Designing a minibinder for ribosomal RNA small subunit methyltransferase E

The binder covers a mostly helical surface of ribosomal RNA small subunit methyltransferase E from Fusobacteriota, where charged and polar side chains surround a few hydrophobic ones. All structures and outcomes here are computed rather than measured, with each effect reflecting how a predicted interface is rated.

Target: MISVIISEKNIFENKIVVDDKADINHLKNVFRVKVNEKIRAVDGKKEYFCRVEELDKKSITLIIDEVFEDRFSTKIKIDAAIGILKNDKMDLTIQKLTEIGINKLIPLNTKRGVAKVSEKKEKWDLIVKEALKQCQAVRPLIISDVLKIENLKLEEYDLVIVPYECEEEYTLKNLLIKRKDMIEKILYIIGPEGGFDESEIEYLKNNGANIVTLGKRILRAETASIVVGGVLINEFQ

Starting binder, 79 residues: RDYREQLQDALDSRRDPSLFAYLFAYYGFAFLDDMEEDFDEDTYEELKEQVGDAGRDSDDDQLEAAVELVEELIEIIDQ

Here is the predicted structure of the unmutated complex.
Amino acid sequence: MISVIISEKNIFENKIVVDDKADINHLKNVFRVKVNEKIRAVDGKKEYFCRVEELDKKSITLIIDEVFEDRFSTKIKIDAAIGILKNDKMDLTIQKLTEIGINKLIPLNTKRGVAKVSEKKEKWDLIVKEALKQCQAVRPLIISDVLKIENLKLEEYDLVIVPYECEEEYTLKNLLIKRKDMIEKILYIIGPEGGFDESEIEYLKNNGANIVTLGKRILRAETASIVVGGVLINEFQ
Amino acid sequence: RDYREQLQDALDSRRDPSLFAYLFAYYGFAFLDDMEEDFDEDTYEELKEQVGDAGRDSDDDQLEAAVELVEELIEIIDQ
Repeated sequence: MISVIISEKNIFENKIVVDDKADINHLKNVFRVKVNEKIRAVDGKKEYFCRVEELDKKSITLIIDEVFEDRFSTKIKIDAAIGILKNDKMDLTIQKLTEIGINKLIPLNTKRGVAKVSEKKEKWDLIVKEALKQCQAVRPLIISDVLKIENLKLEEYDLVIVPYECEEEYTLKNLLIKRKDMIEKILYIIGPEGGFDESEIEYLKNNGANIVTLGKRILRAETASIVVGGVLINEFQ
Repeated sequence: RDYREQLQDALDSRRDPSLFAYLFAYYGFAFLDDMEEDFDEDTYEELKEQVGDAGRDSDDDQLEAAVELVEELIEIIDQ
């Protein structure tokens, strides 16, 4: 099903007006949609099943036939703070976190980070959009501004999890078995390819993070990012 | 706008054909829309059709053609 991502401001009673130039180009020139063709629209909260009413130069008008609530909506929000990875590894991570339903990605500048990125890349939001359309989800991954570890607002989370290669005994499984009840917001924090500096781990420990092992195998950062997200999604949804 | 960097970003994604097709269509149409007056009408319309085709399907032959088109657009920018 052809999908378009829209904002609430584009919704007028029983119609949606698509006015984003890139979306118009995709609908007209890639998919070559016609009047009465069926299109799915999402605004991050609801699904709208529509048909094309009108194709204009600067807009496409859709008629809303059916509206459904986000069938993936959950009470529990899982955020990932991830040391910025090189090029295609970061792209893969963003894509897979979108697919599994992570709420927010916080890109981190860390001491051992190799990628020198001071600002969020426009490409990252495009990867989220493509992934959302492919997996037919409703709510896109939110990508925040780039932060440093000391700027994370750890106190806003009920559970903060840091996999760390030097931790050998306290497993993620043990943490989840013993966790307190009434968890609504979870943060997990993955280092870049080079891992965390010792001072970063000490800071996180001192601010309530649970330092855990993911097992005896050493996982690549993008693997750890996806696997931890998947385990948490499965545990809390 | 840095269309050269954007098109190179799309090209760097070609190991993921679906992502490549999406990024190329996004950046390619943005480039062509800004450059409409710099092409004759027939060339412009043909390039738009080719970008649209590249954005739609990603079999091996279509992917190769799309990669060649991205490289051609980068060469135009470099001139």

The binder's second helix lies against target His26, Val30 and Leu126, and its third reaches target Arg32. Each mutant is made from the parent, the best design so far, and compared with it.

Problem. Do Y26D, M35R, K48H and R56D compromise predicted binding?

Solution. No, the mutant roughly matches the parent, which stays. In helix 2, Asp26 keeps the tyrosine's contact with target Leu126 but loses Ala22. In helix 3, His48 settles against target Asn29, and Asp56 removes a positive charge near target Arg32. Gains and losses may cancel.

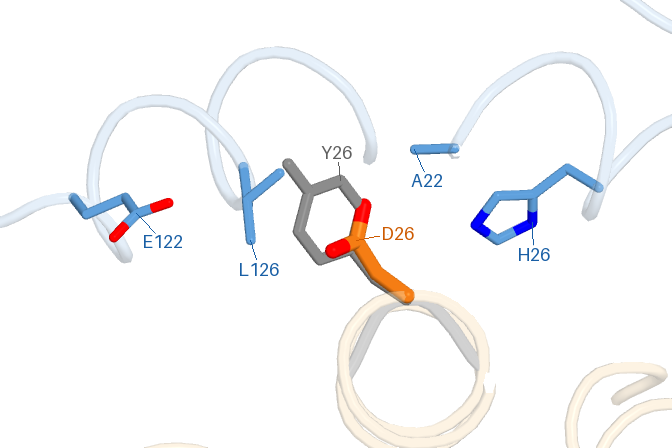
Y26D near target Ala22, His26, Glu122 and Leu126, with the old side chain gray, the new one orange and target residues blue. The close-ups each come from a single predicted structure, whose polar contacts are dashed; some don't hold up in repeat predictions, and the text doesn't count them.

Problem. With Y26T, S58N and D61E, would you expect a stronger or weaker binder?

Solution. Stronger, in the prediction, and this becomes the parent. Thr26 retains target Leu126 and adds a hydrogen bond to target His26. Threonine offers both a methyl and a hydroxyl, which may suit this mixed surface. The other mutations make no lasting target contact, so Y26T is the likeliest cause, though it is not tested alone.

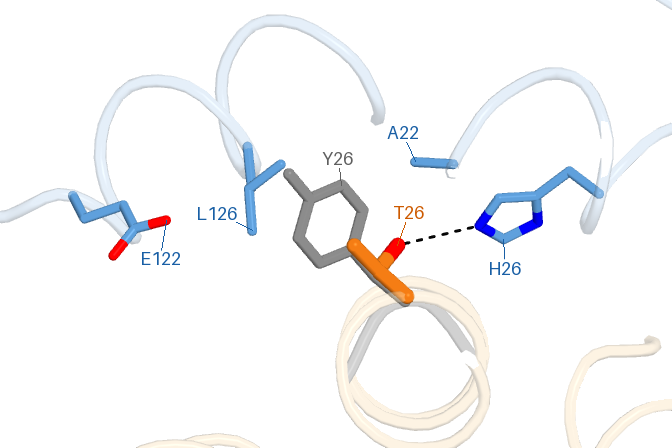
Y26T near target Ala22, His26, Glu122 and Leu126.

Problem. Characterise the binding outcome of A25Q, E49Y and G52I.

Solution. Predicted binding is impaired. Gln25 and Ile52 press against target His26, Val30 and Asn29, which their small predecessors only grazed. Tyr49 loses the backbone hydrogen bond to target Arg32, and binder Asp53 loses its salt bridge there. The added bulk may push neighbours out of position.

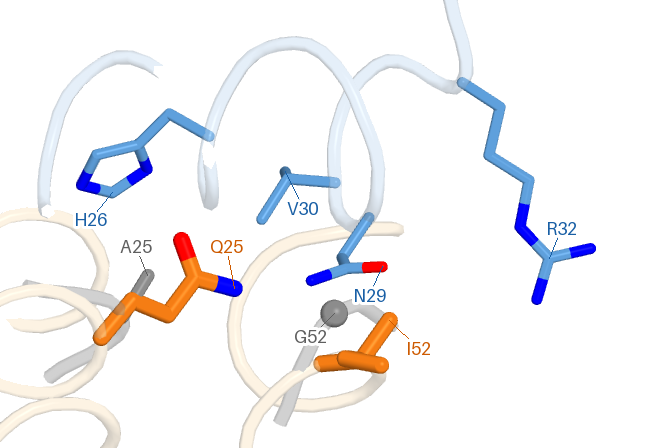
A25Q and G52I near target His26, Asn29, Val30 and Arg32.

Problem. Would the Q6E, A25I, E49Y, R56E mutant bind better or worse than the parent?

Solution. It is predicted to bind worse. Ile25 adds bulk against target His26 and Val30, while Tyr49 trades its bond to target Arg32 for packing. Glu56 relieves the like-charge pairing with Arg32 but gives up the arginine's hydrogen bond to the target Val30 backbone.

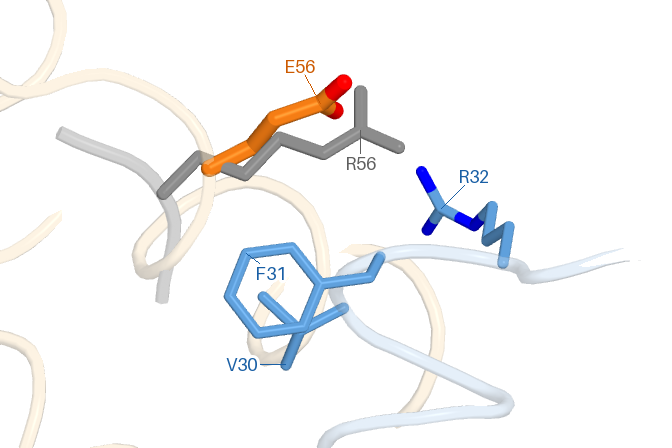
R56E near target Val30, Phe31 and Arg32.

Problem. If I introduce D16P, A25L, R56M and D57N, does predicted binding go down?

Solution. Yes, it drops steeply. Pro16, in a loop, cannot keep the aspartate's hydrogen bond to target Gln95. Met56 touches target Val30 without bonding to its backbone, and Leu25 again enlarges a close-lying position. New hydrogen bonds from binder Ser13 and Ser18 do not make up the difference.

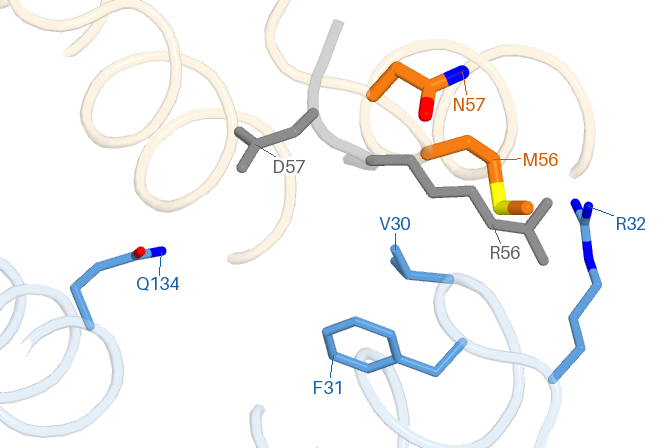
R56M and D57N with target Val30, Phe31, Arg32 and Gln134.

Problem. Is the F29S, G52I, D57F mutant worse at binding than the parent?

Solution. Yes, far worse in the model. Phe29 in helix 2 spread across target Asn25, Asn29 and Val30, whereas serine offers just a hydrogen bond to Asn25. Ile52 meets target Asn29, and binder positions 33, 49 and 56 lose their hydrogen bonds. Removing the ring and crowding helix 3 could both contribute.

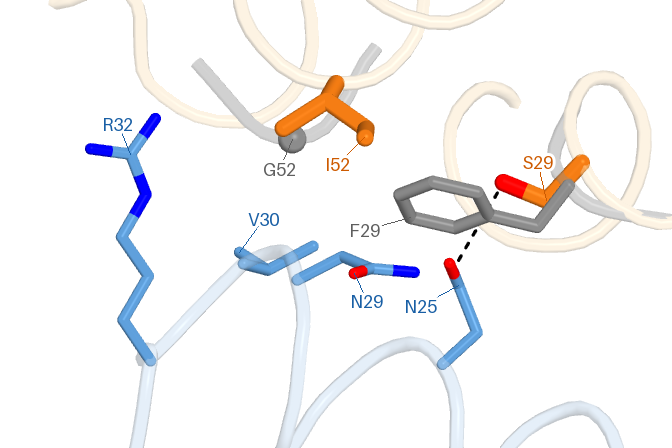
F29S and G52I near target Asn25, Asn29, Val30 and Arg32.

Problem. Do E49S, D53E, R56K and D57N compromise predicted binding?

Solution. No, it is about level, and the parent stays. Glu53 preserves the salt bridge with target Arg32, and Lys56 lies against target Val30. The backbone hydrogen bonds involving positions 49 and 56 disappear, so neither seems essential, although binder Ser18 may compensate by bonding to target Glu130.

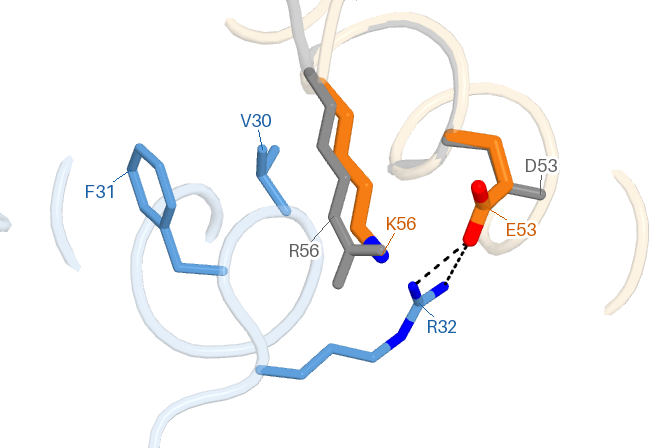
R56K and D53E near target Val30, Phe31 and Arg32.

Problem. Would Q6L, D33E, K48R and D57A make a stronger or weaker binder?

Solution. A stronger one, as computed, and all four are carried forward. Glu33 keeps the hydrogen bond to target Asn25, and Arg48 adds another, where lysine only brushed Asn29. An asparagine amide can both donate and accept, suiting this pair. Binder Arg1 also gains a salt bridge with target Glu122, and Ser18 bonds to target Glu130. No single mutation can be credited.

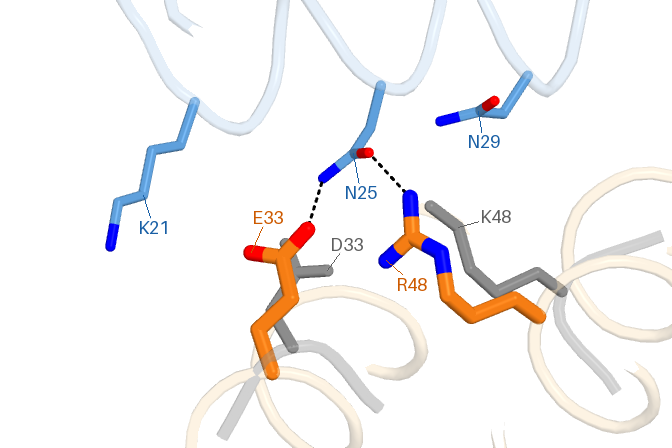
D33E and K48R near target Lys21, Asn25 and Asn29.

Problem. What is the binding outcome of Y22T, E33P and R56S?

Solution. Predicted binding is badly impaired. Tyr22 in helix 2 spanned target His26, Leu126 and Glu130, but threonine only hydrogen-bonds to Glu130. Pro33, a poor fit for a helix, abandons target Asn25, as does binder Arg48. Ser56 scarcely reaches target Val30.

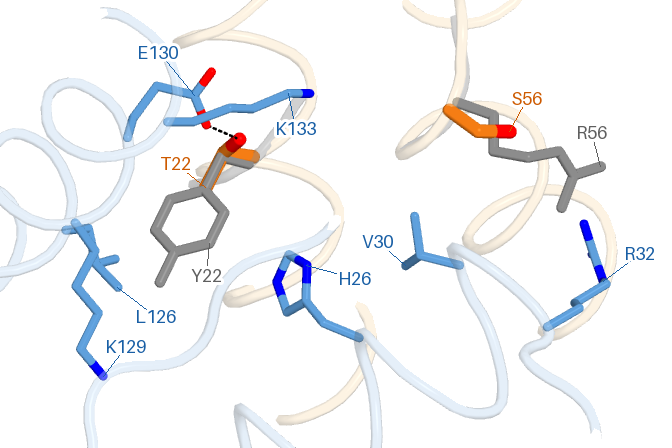
Y22T and R56S with target His26, Val30, Arg32, Leu126, Glu130 and nearby residues.

Problem. Would the F29W, E33R, R48E mutant bind better or worse?

Solution. Much worse, the model predicts. Trp29 hydrogen-bonds to target Asn25 and shifts its packing from Asn29 to Lys21. Both charge reversals lose their bonds to Asn25 and leave the interface, so swapping the charges does not preserve this polar network.

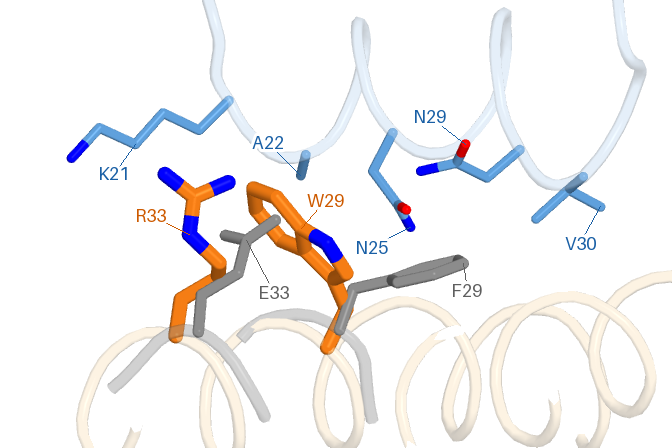
F29W and E33R near target Lys21, Ala22, Asn25, Asn29 and Val30.

Problem. If I introduce Y22W, Y27F and E33R, does predicted binding fall?

Solution. Yes, sharply. Trp22 and Phe27 actually touch more of the target, adding Lys133, Glu122 and Lys123. However, Arg33 sits near the like charge of target Lys21, the bonds from positions 33 and 48 to target Asn25 vanish, and binder Ser18 and Leu19 release target Glu130. Those losses seem to outweigh the wider contact.

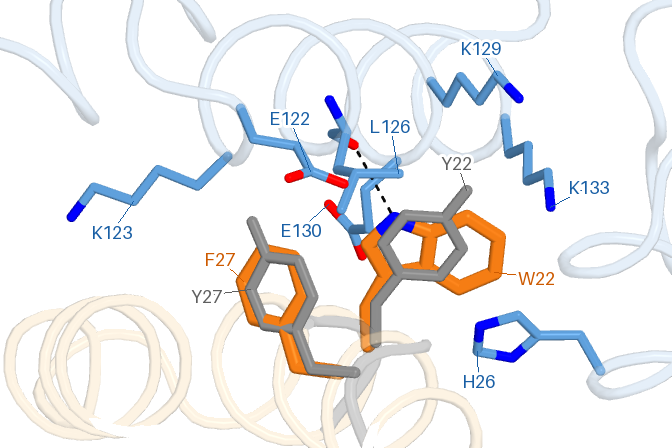
Y22W and Y27F with target His26, Glu122, Lys123, Leu126, Lys129, Glu130 and Lys133.

Problem. Is the D9Y, Y22K, A25M, F29M mutant a worse binder than the parent?

Solution. Yes, it is predicted to be far worse. The model cannot place it reliably, so new contacts cannot explain the result. It lacks the rings of Tyr22 and Phe29, along with the acid that let Asp9 in helix 1 pair with target Lys121.

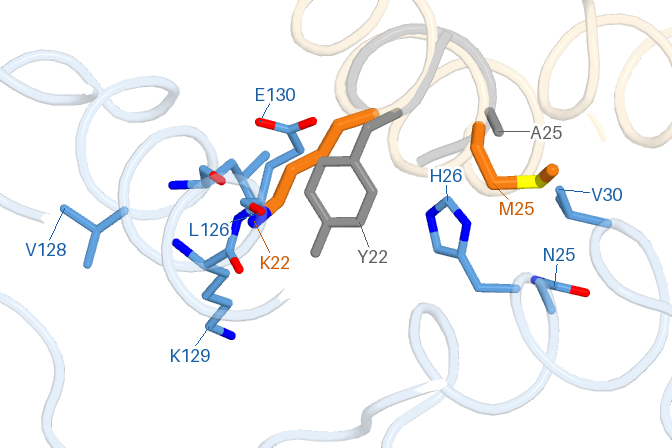
Y22K and A25M, overlaid on the parent's pose, with target Asn25, His26, Val30, Leu126 and nearby residues.

Problem. Do D16N, R48H and A54S compromise predicted binding?

Solution. No, they roughly match the parent, which is retained. Asn16 still hydrogen-bonds to target Gln95, suggesting that the charge is dispensable. His48 exchanges the bond to target Asn25 for contact with Asn29, so that bond seems replaceable. Ser54 stays off the interface.

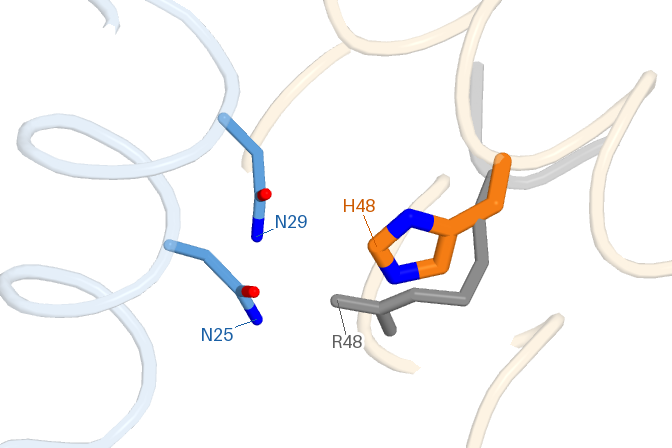
R48H near target Asn25 and Asn29.

Problem. With R1Q, S18E and G55T, would you expect a stronger or weaker binder?

Solution. A far weaker one is predicted. Gln1 loses the salt bridge to target Glu122. Ser18 hydrogen-bonded to target Glu130 and Gln134, whereas Glu18 sets acid beside acid. Thr55 adds bulk against target Val30, perhaps explaining why binder Asp53 loses its salt bridge to target Arg32.

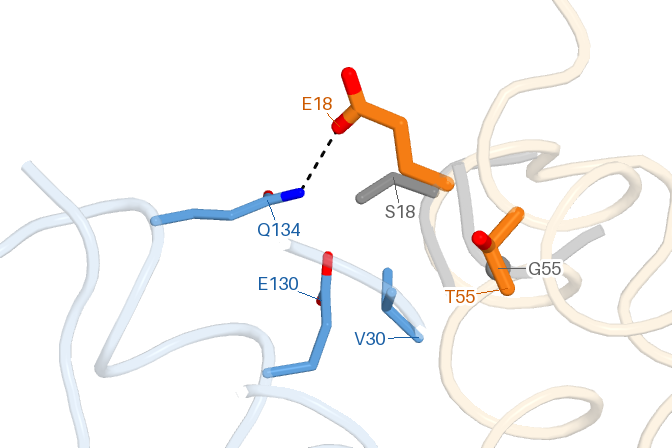
S18E and G55T with target Val30, Glu130 and Gln134.

Problem. Characterise the binding outcome of Y22R, A25I, Y27F and R48P.

Solution. Predicted binding is severely impaired, and no trustworthy placement emerges to show why. Plausible causes include losing the Tyr22 ring over target His26 and Leu126, enlarging Ala25, and putting proline into helix 3.

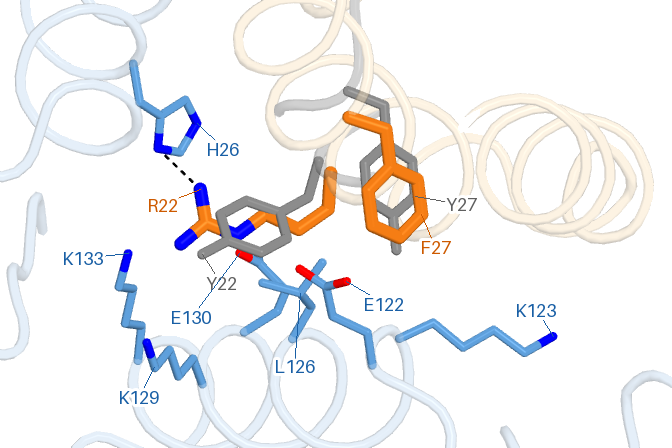
Y22R and Y27F with target His26, Glu122, Lys123, Leu126, Lys129, Glu130 and Lys133.

The best design combines Y26T, S58N and D61E with Q6L, D33E, K48R and D57A. It has a confidently modelled interface and is predicted to bind far better than the start.

Final binder: RDYRELLQDALDSRRDPSLFAYLFATYGFAFLEDMEEDFDEDTYEELREQVGDAGRANDDEQLEAAVELVEELIEIIDQ

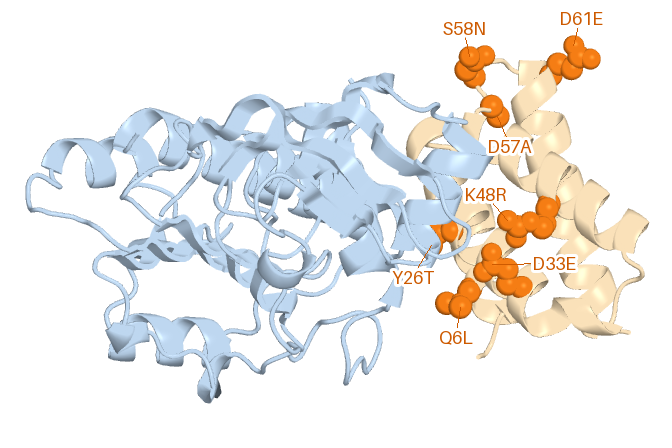
The final complex, with the target pale blue, the binder pale orange and side chains that differ from the start as orange spheres.

What does this target want? Because mutations came in groups, the lessons are inferences. The predictions favor a second helix with Tyr22 across target His26, Leu126 and Glu130, and Phe29 against target Asn25 and Asn29. Binder Leu19, Leu23 and Tyr27 complete the packing around target Leu126 and Ile127, while a small, polar Thr26 bonds to target His26.

Around that core, they favor hydrogen-bonding side chains: Asp or Asn at 16 for target Gln95, Ser18 for target Glu130 and Gln134, and an acid at 33 for target Asn25. Binder Arg1, Asp9 and an acid at 53 complement target Glu122, Lys121 and Arg32, respectively. Position 48 accepts Arg or His, and position 56 Arg or Lys.

The predictions favor keeping binder positions 25, 52 and 55 small. They also argue against replacing Tyr22 or Phe29, putting proline at contact sites, or placing an acid at 18 or arginine at 33, beside the target's like charges.